The target is a DUF739 family protein from Erysipelotrichales: MGVRANTKISMEYTFDYSKLRGRIREICNTEEAWAVKMGFSDYTKSMRLNNKSNFKSNEIMRCCEILKINKEDIGLYFFTIKN

The starting binder is a nanobody (VHH): EVKLVESGGGLVQPGGSLRLSCAASGFTGSPDYMGWYRQTPGKQRDLVADILLEDITSYGDSVKGRFTISRDNTKNTVYLQMNSLKPEDTAVYYCAAFRLSEPLYIYWGQGTQVTVSS

In silico complex, binder last:
């Protein structure tokens, strides 16, 4: 059978930031304190963590520096799909 | 149109190895993210491994040290080398790709079955 099926899913995607939020509290104590270290307004913090906007690549790297996240774990913190 | 084609799945004995490939076509330029997820019946789709940009790799906890992801940017192709396979690695493996600048879209392949059993 020579037909290649390609499922293109064109839908709003949502990432599960539970692990990230836990790490934020572990390292920075509060999301507010973490947001200050990131240079985020409260609005930006809310938009990122509630899947209203995507983290930019430089923000992911900055976050890993602040939260002591190894690069090999980025997918677990930022790219876990929420069902 | 964007198209992801997975290959390399199959039946393998515990302790064996498989190499999955996923070729992406139809992107304008290169995707920022390519990764592998897996799903077993009745469970959610789990991250296995991914590459952000050209060289930032990450892995799910259960596969660290056994699986290696790599990417050939000249072909927009991502590979997953799976060593020391265990029965609990049995799943349908899906390739995912997207650009961070493109909201609301994850492109998925059709999935390739990996079965690890005696």
């Amino acid at each position: 059978m020579g037909v290649r099926a390609n499922t293109k899913i064109s839908m709003e995607y949502t990432f599960d930031y539970s692990k990230l939020r836990g790490r934020i509290r572990e390292i920075c104590n509060t999301e507010e304190a973490w947001a200050v270290k990131m240079g985020f307004s409260d609005y930006t913090k809310s938009m990122r963590l509630n899947n209203k906007s995507n983290f930019k690549s430089n923000e992911i790297m900055r976050c890993c520096e602040i939260l002591k996240i190894n690069k090999e774990d980025i997918g677990l913190y930022f790219f876990t799909i929420k069902n | 149109e964007v198209k992801l084609v997975e290959s390399g799945g199959g039946l393998v004995q515990p302790g064996g190895s498989l190499r999955l490939s996923c070729a992406a076509s139809g992107f304008t330029g290169s995707p920022d993210y390519m990764g592998w997820y897996r799903q077993t019946p009745g469970k959610q789709r789990d991250l296995v491994a991914d590459i952000l940009l050209e060289d930032i790799t990450s892995y799910g906890d259960s596969v660290k040290g056994r699986f290696t992801i790599s990417r050939d940017n000249t072909k927009n192709t991502v590979y997953l080398q799976m060593n020391s396979l265990k029965p609990e690695d049995t799943a349908v493996y899906y390739c995912a790709a997207f650009r961070l600048s493109e909201p609301l879209y994850i492109y998925w392949g059709q999935g390739t079955q990996v079965t690890v059993s005696s």

Residues are numbered sequentially along each chain, not by an antibody scheme. Every structure and every effect on binding described here comes from computational prediction, and none has been measured.

The site spans both helices and loops of the target. In the starting design, the nanobody's CDR2 lies against the helical part, meeting target Ser57, Ile60, Met61, Glu72, Asp73 and Gly75, while framework Lys64 forms a salt bridge with target Asp73. CDR3 reaches the target's loop residues Ser10, Tyr13, Phe15 and Asn54. Target Phe79, also in a loop, is contacted by binder Tyr33, Phe98 and Leu100, and its backbone hydrogen-bonds to binder Tyr37. Each variant adds a mutation to the working design, the best one so far, and is compared with it.

## Variant 1: D50F

D50F, in CDR2, leaves predicted binding about the same. Binder Asp50 only grazes target Gly75 and Phe79. An aromatic ring might seem a better neighbour for them than a carboxylate, but the variant cannot be placed reliably on the target, so whether the ring makes any contact is unknown. Asp50 stays.

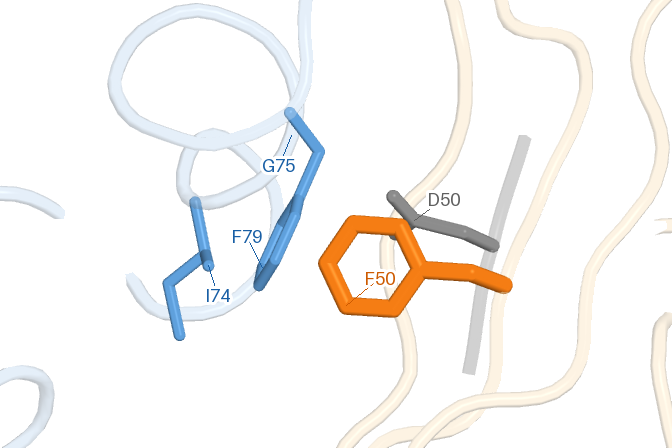
D50F with target Ile74, Gly75 and Phe79, showing the old side chain in gray, the new one in orange and target residues in blue. Only one of the repeated predictions is pictured each time, with dashes for its possible hydrogen bonds; the text goes by what most predictions agree on, which may be fewer bonds.

## Variant 2: S58N

The CDR2 mutation S58N brings a predicted loss. Binder Ser58 rests against target Glu72 and Asp73 and hydrogen-bonds to the backbone of target Gly75. Asparagine is also polar, but its longer amide may not fit where a small hydroxyl does. The modelled complex is too uncertain to confirm this, and serine is kept.

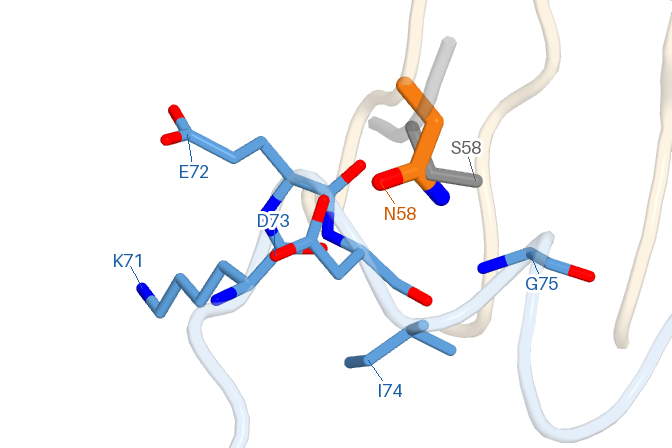
S58N beside the target stretch from Lys71 to Gly75.

## Variant 3: L104I

In CDR3, L104I gives a predicted loss and is set aside. Binder Leu104 makes only glancing contact with target Ser10 through Tyr13, which hardly explains the result, and the variant has no dependable pose. Isoleucine branches closer to the backbone than leucine, so it may alter the shape of the loop.

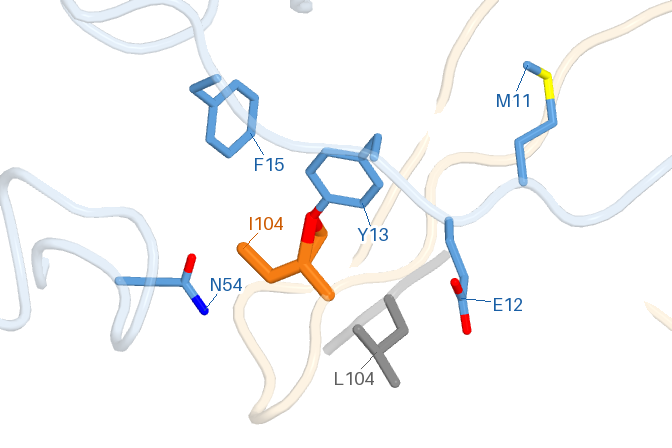
L104I with target Met11, Glu12, Tyr13, Phe15 and Asn54.

## Variant 4: Y105W

Enlarging a CDR3 ring with Y105W makes little predicted difference. Binder Tyr105 lies against target Ser10, whereas the tryptophan lies against target Met11, and binder Gln110 picks up a contact with target Thr7. The larger ring seems to trade one contact for another of similar worth, and tyrosine remains.

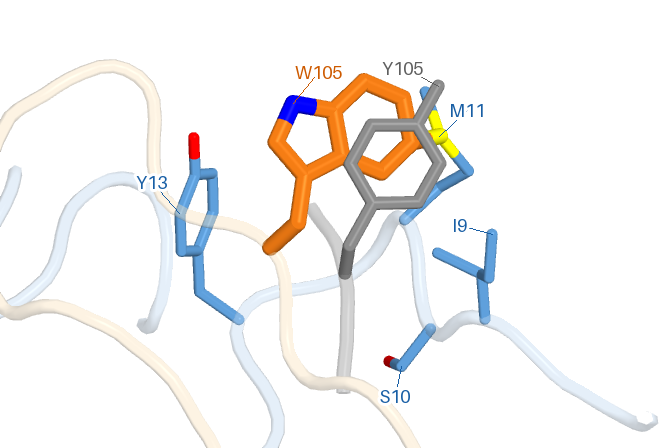
Y105W near target Ile9, Ser10, Met11 and Tyr13.

## Variant 5: F98M

F98M, in CDR3, yields a predicted gain. The methionine sits against target Phe15 and Phe79, just as the phenylalanine did, and the backbone of binder Glu102 gains a hydrogen bond to target Asn54. A flexible hydrophobic chain may fit these two aromatic partners more easily than a rigid ring, letting the rest of the loop settle. Met98 joins the working design.

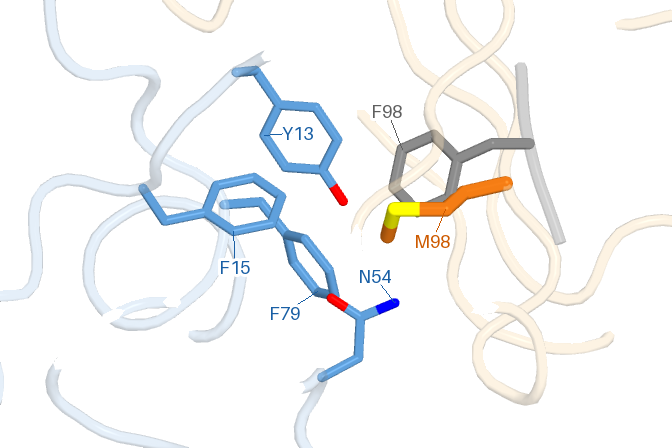
F98M with target Tyr13, Phe15, Asn54 and Phe79.

## Variant 6: I106W

With I106W, also in CDR3, there is a large predicted loss. In the working design, Ile106 presses against target Phe15, one of the rings that binder Met98 contacts. Tryptophan is probably too bulky for this shared space, although the prediction offers no trustworthy arrangement in which to check. Ile106 is retained.

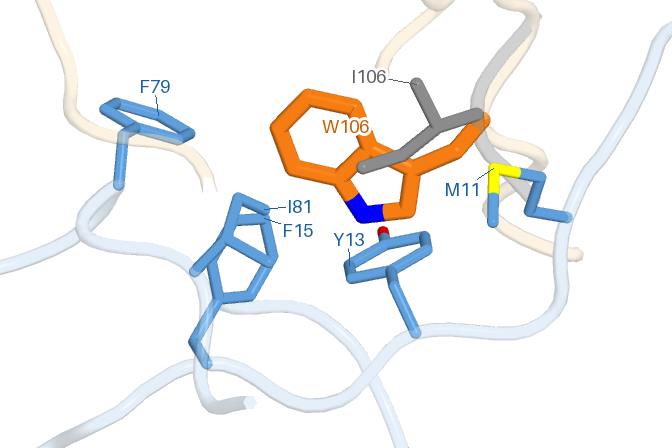
I106W laid onto the earlier design's pose, with target Met11, Tyr13, Phe15, Phe79 and Ile81.

## Variant 7: T57E

T57E adds a negative charge to CDR2 and causes a large predicted loss. Binder Thr57 merely brushes target Lys71 and Glu72, and the variant's position on the target is unresolved. Repulsion from the target's acidic Glu72 and Asp73 is one possible cause; another is that threonine supports the local backbone shape. The mutation is dropped.

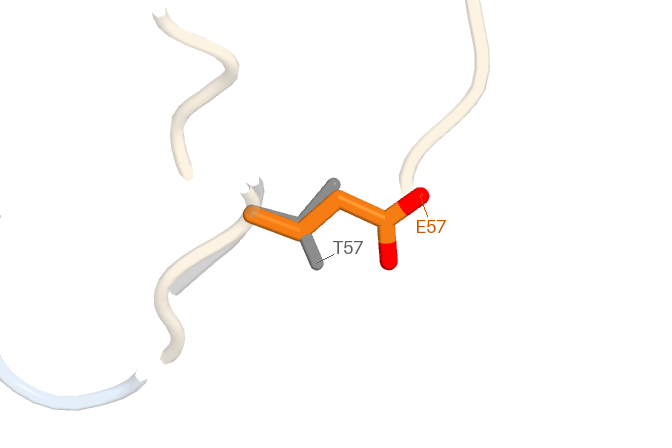
T57E, with no target residue close enough to be drawn.

## Variant 8: S101D

S101D adds a negative charge to CDR3 and produces a large predicted gain. Binder Ser101 has no consistent target contact, while the aspartate comes just within reach of target Lys56. Elsewhere, binder Gln44 gains a hydrogen bond to the backbone of target Asn83, and binder Leu52 meets target Ile74.

Opposite charges attract without tight packing, which may explain why so light a contact accompanies so large a change. The working design now carries F98M/S101D.

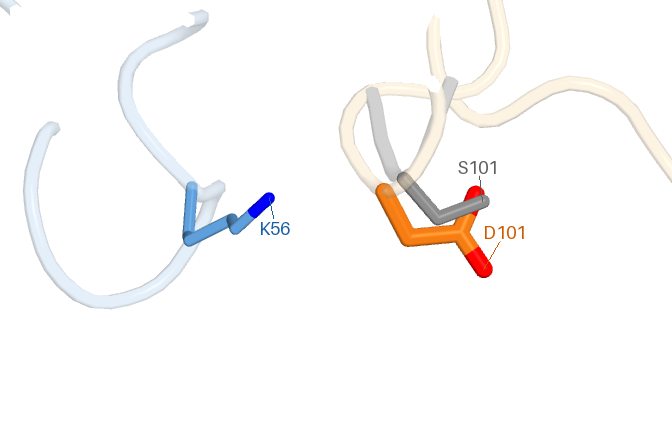
S101D with target Lys56.

## Variant 9: S58N

On this updated background, S58N leads to a large predicted loss. Binder Ser58 still hydrogen-bonds to the backbone of target Gly75, and the asparagine variant again lacks a reliable binding geometry. The changes in CDR3 apparently do not compensate for disturbing this part of CDR2, so serine stays.

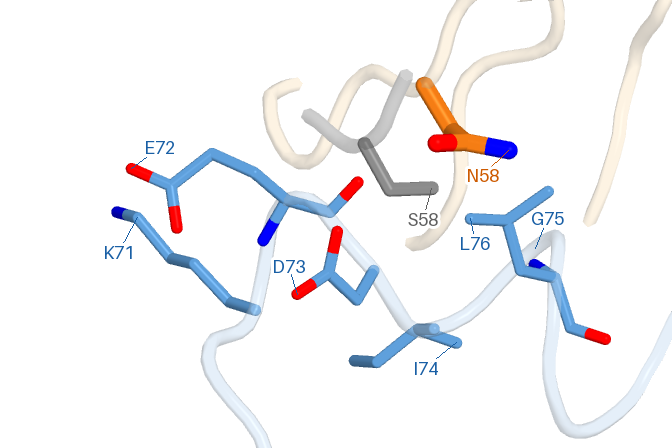
S58N alongside target residues Lys71 to Leu76.

## Variant 10: R99K

The CDR3 swap R99K is predicted to be roughly neutral. Arginine and lysine are both long and positively charged, and each only skims target Asn54. The interface seems to make no special use of arginine's guanidinium group, but with nothing gained, Arg99 remains.

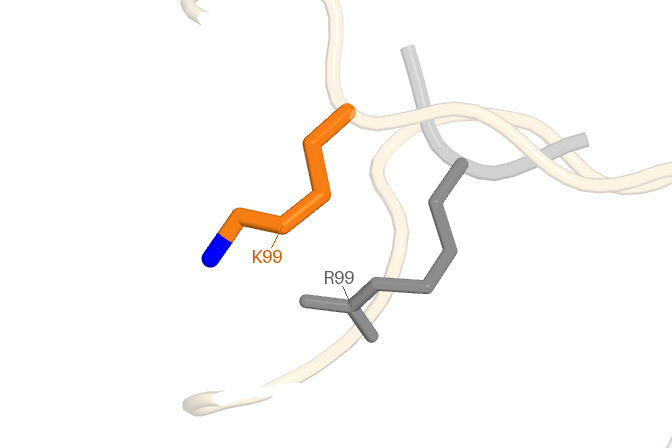
R99K, with no target residue near enough to show.

## Variant 11: L100Y

L100Y, in CDR3, results in a large predicted loss and is discarded. Binder Leu100 nestles against target Lys56, Ser57 and Phe79, touching both loop and helix. A longer, flat ring with a polar tip may not fit the space that leucine fills, though the variant is modelled with too little confidence to locate a clash.

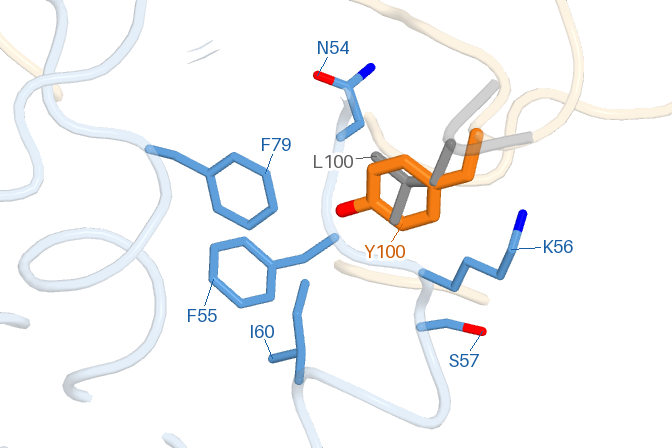
L100Y among target Asn54, Phe55, Lys56, Ser57, Ile60 and Phe79.

## Variant 12: E102D

Shortening an acidic CDR3 side chain with E102D has no appreciable predicted effect. Either residue hydrogen-bonds to target Asn54 through its own backbone, so the bond survives the change in length. Binder Gln110 gains a contact with target Asn6, while binder Gln44 loses its hydrogen bond to the backbone of target Asn83. The working design is unchanged.

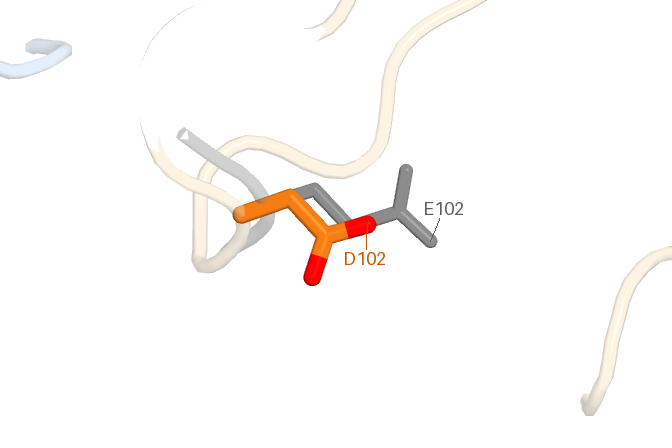
E102D, with no target residue within drawing range.

## Variant 13: Y33I

In CDR1, Y33I incurs a large predicted loss. Binder Tyr33 lies against target Phe79, and with isoleucine there the complex has no well-defined pose. Isoleucine is hydrophobic, but it probably lacks the reach and broad face that let a ring cover the target's phenylalanine. Tyrosine is kept.

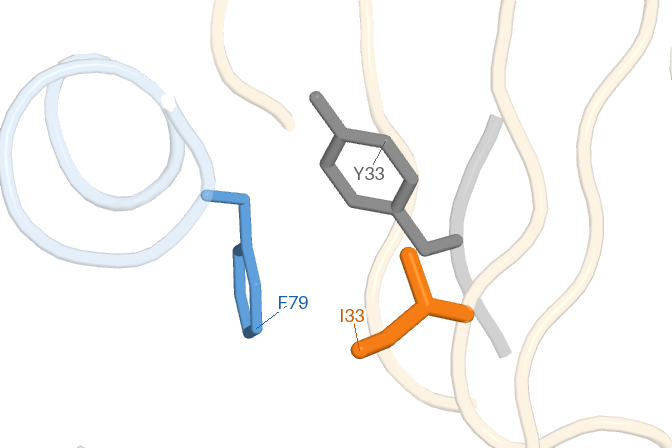
Y33I with target Phe79.

## Variant 14: Y105I

After Y105I in CDR3, predicted binding is essentially level. Binder Tyr105 now leans on target Ile9, whereas isoleucine only lightly touches target Met11. Both tryptophan and isoleucine are tolerated here, and the target partner shifts between models, which suggests a loosely held edge of the interface. Tyr105 stays.

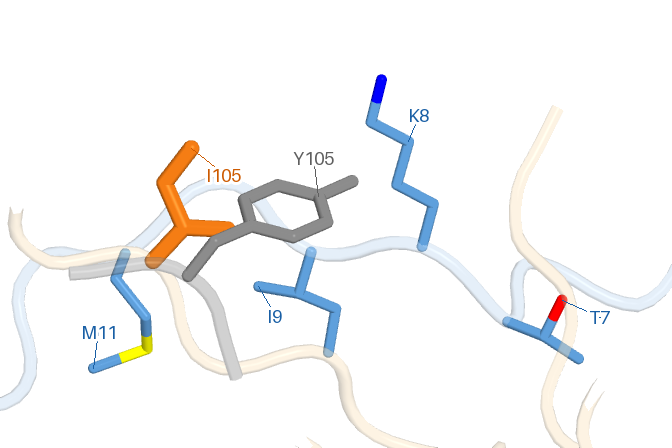
Y105I near target Thr7, Lys8, Ile9 and Met11.

## Variant 15: Y33F

Y33F removes a hydroxyl from CDR1, with neither a predicted gain nor a loss. Phenylalanine keeps the contact with target Phe79, which binder Leu52 now also reaches. Read alongside Y33I, this suggests that the aromatic ring matters and the hydroxyl is dispensable. The working design keeps tyrosine.

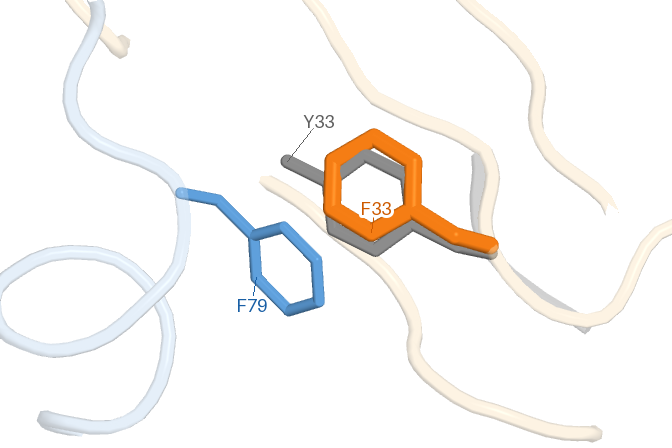
Y33F with target Phe79.

## Variant 16: Y59W

The CDR2 mutation Y59W leaves the prediction much as it was. Binder Tyr59 has only marginal contact with target Glu72 and Leu76. Tryptophan rests on that glutamate, and their backbones form a hydrogen bond, as tyrosine's did in the starting design. Binder Asp61 also meets target Leu76, and binder Leu100 meets target Asn54. Extra contacts need not mean better predicted binding, and the mutation is not adopted.

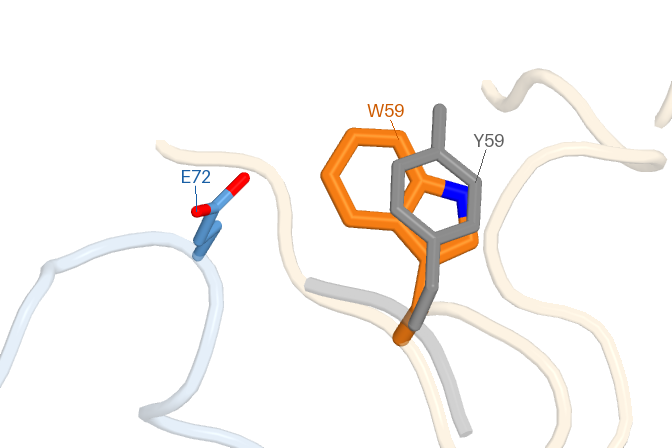
Y59W with target Glu72.

## Variant 17: E102G

Removing a CDR3 side chain with E102G delivers a predicted gain. Glycine preserves the backbone hydrogen bond to target Asn54. That asparagine also gains a hydrogen bond with the backbone of binder Arg99 and a contact with binder Leu100.

Since aspartate here made little difference, the benefit may come from glycine's backbone freedom, from shedding the charged side chain, or from both. The working design becomes F98M/S101D/E102G.

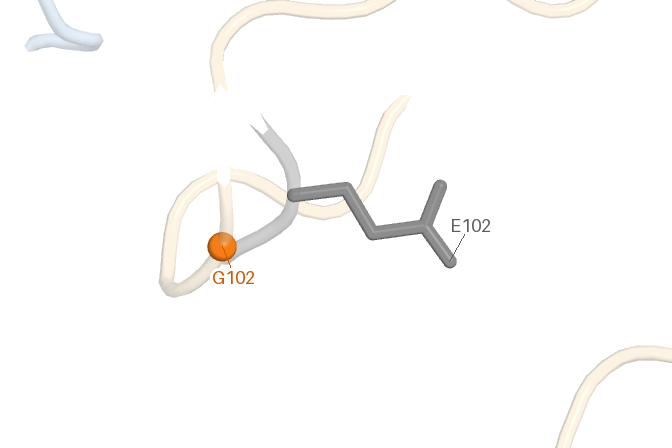
E102G, with no target residue close enough to appear.

## Variant 18: L104Q

L104Q makes a CDR3 position polar, at a predicted loss. By now, binder Leu104 is seated against target Phe15, Asn51, Ser53 and Asn54. Glutamine keeps the last two and hydrogen-bonds to the backbone of target Ser53, but gives up the first two. Binder Leu100 exchanges target Asn54 for Lys56, and hydrogen bonds disappear between binder Arg45 and target Tyr13 and between binder Arg99 and target Asn54.

The new bond seems not to repay these losses. Because isoleucine also fared worse, leucine's shape probably matters as well as its hydrophobicity, and it is retained.

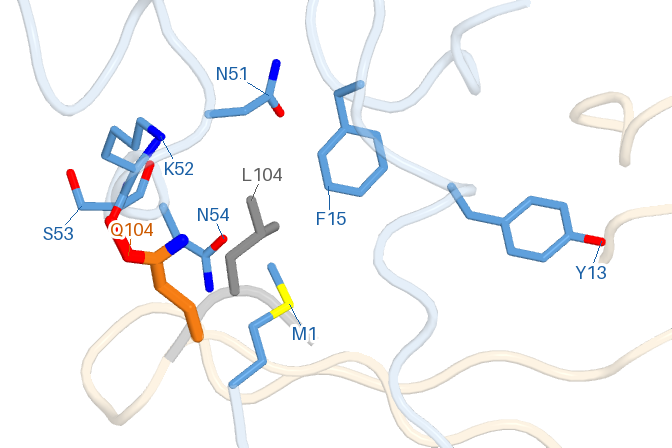
L104Q with target residues including Tyr13, Phe15, Asn51, Ser53 and Asn54.

## Variant 19: S58V

For S58V, in CDR2, the predicted loss is large. Binder Ser58 sits against target Glu72 and Asp73 and bonds to the backbone of target Gly75, while the valine variant cannot be positioned with any certainty. Valine adds bulk and has no hydroxyl. Together with the asparagine results, this points to a position that needs a side chain both small and polar, so Ser58 stays.

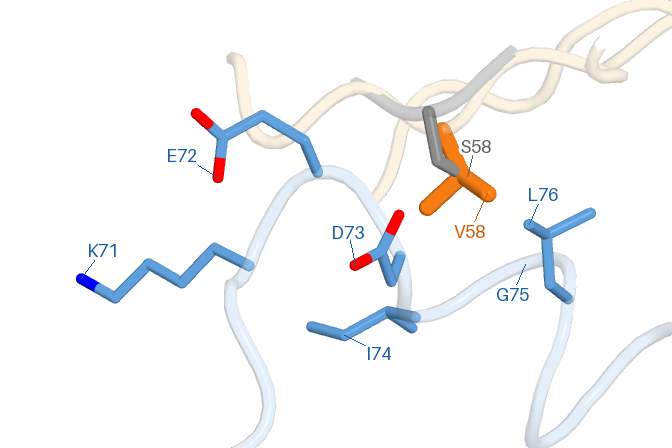
S58V laid onto the earlier design's pose, with target residues Lys71 to Leu76.

## The resulting design

The best design overall is F98M/S101D/E102G, with a large predicted gain over the start and a confidently modelled interface.

Its sequence is: EVKLVESGGGLVQPGGSLRLSCAASGFTGSPDYMGWYRQTPGKQRDLVADILLEDITSYGDSVKGRFTISRDNTKNTVYLQMNSLKPEDTAVYYCAAMRLDGPLYIYWGQGTQVTVSS

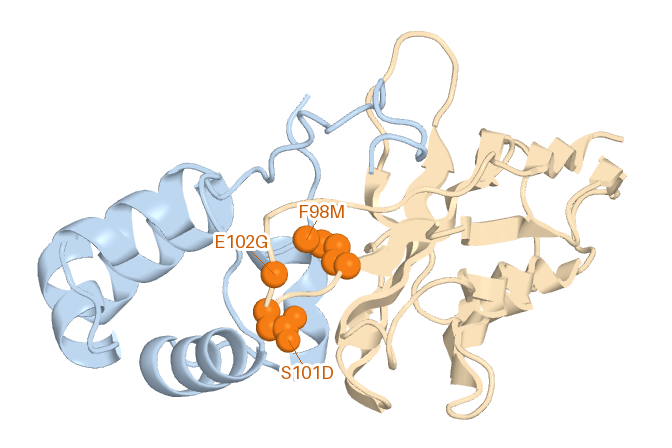
The whole final complex, with the target in pale blue, the binder in pale orange and the side chains that differ from the start as orange spheres.

The predictions favor a binder that covers target Phe15 and Phe79 with hydrophobic side chains of the appropriate shape: an aromatic ring at binder position 33, a flexible methionine at 98, leucines at 100 and 104, and isoleucine at 106. Within CDR3, they favor aspartate at 101, near target Lys56, and glycine at 102, with the backbones of binder Arg99, Gly102 and Pro103 hydrogen-bonding to target Asn54. On the helical part of the site, they favor a small serine at binder position 58, bonded to the backbone of target Gly75.

Binder Leu52, Leu53 and Ile56 also lie against the helices, and framework residues including Tyr37, Arg45 and Lys64 add polar contacts, although none of these is varied here. Binder positions 59, 99 and 105 accept the replacements tried without predicted benefit. The changes to avoid, by these predictions, are large aromatic rings at 100 or 106, loss of the ring at 33, glutamate at 57, isoleucine or glutamine at 104, and bulkier replacements for the serine at 58.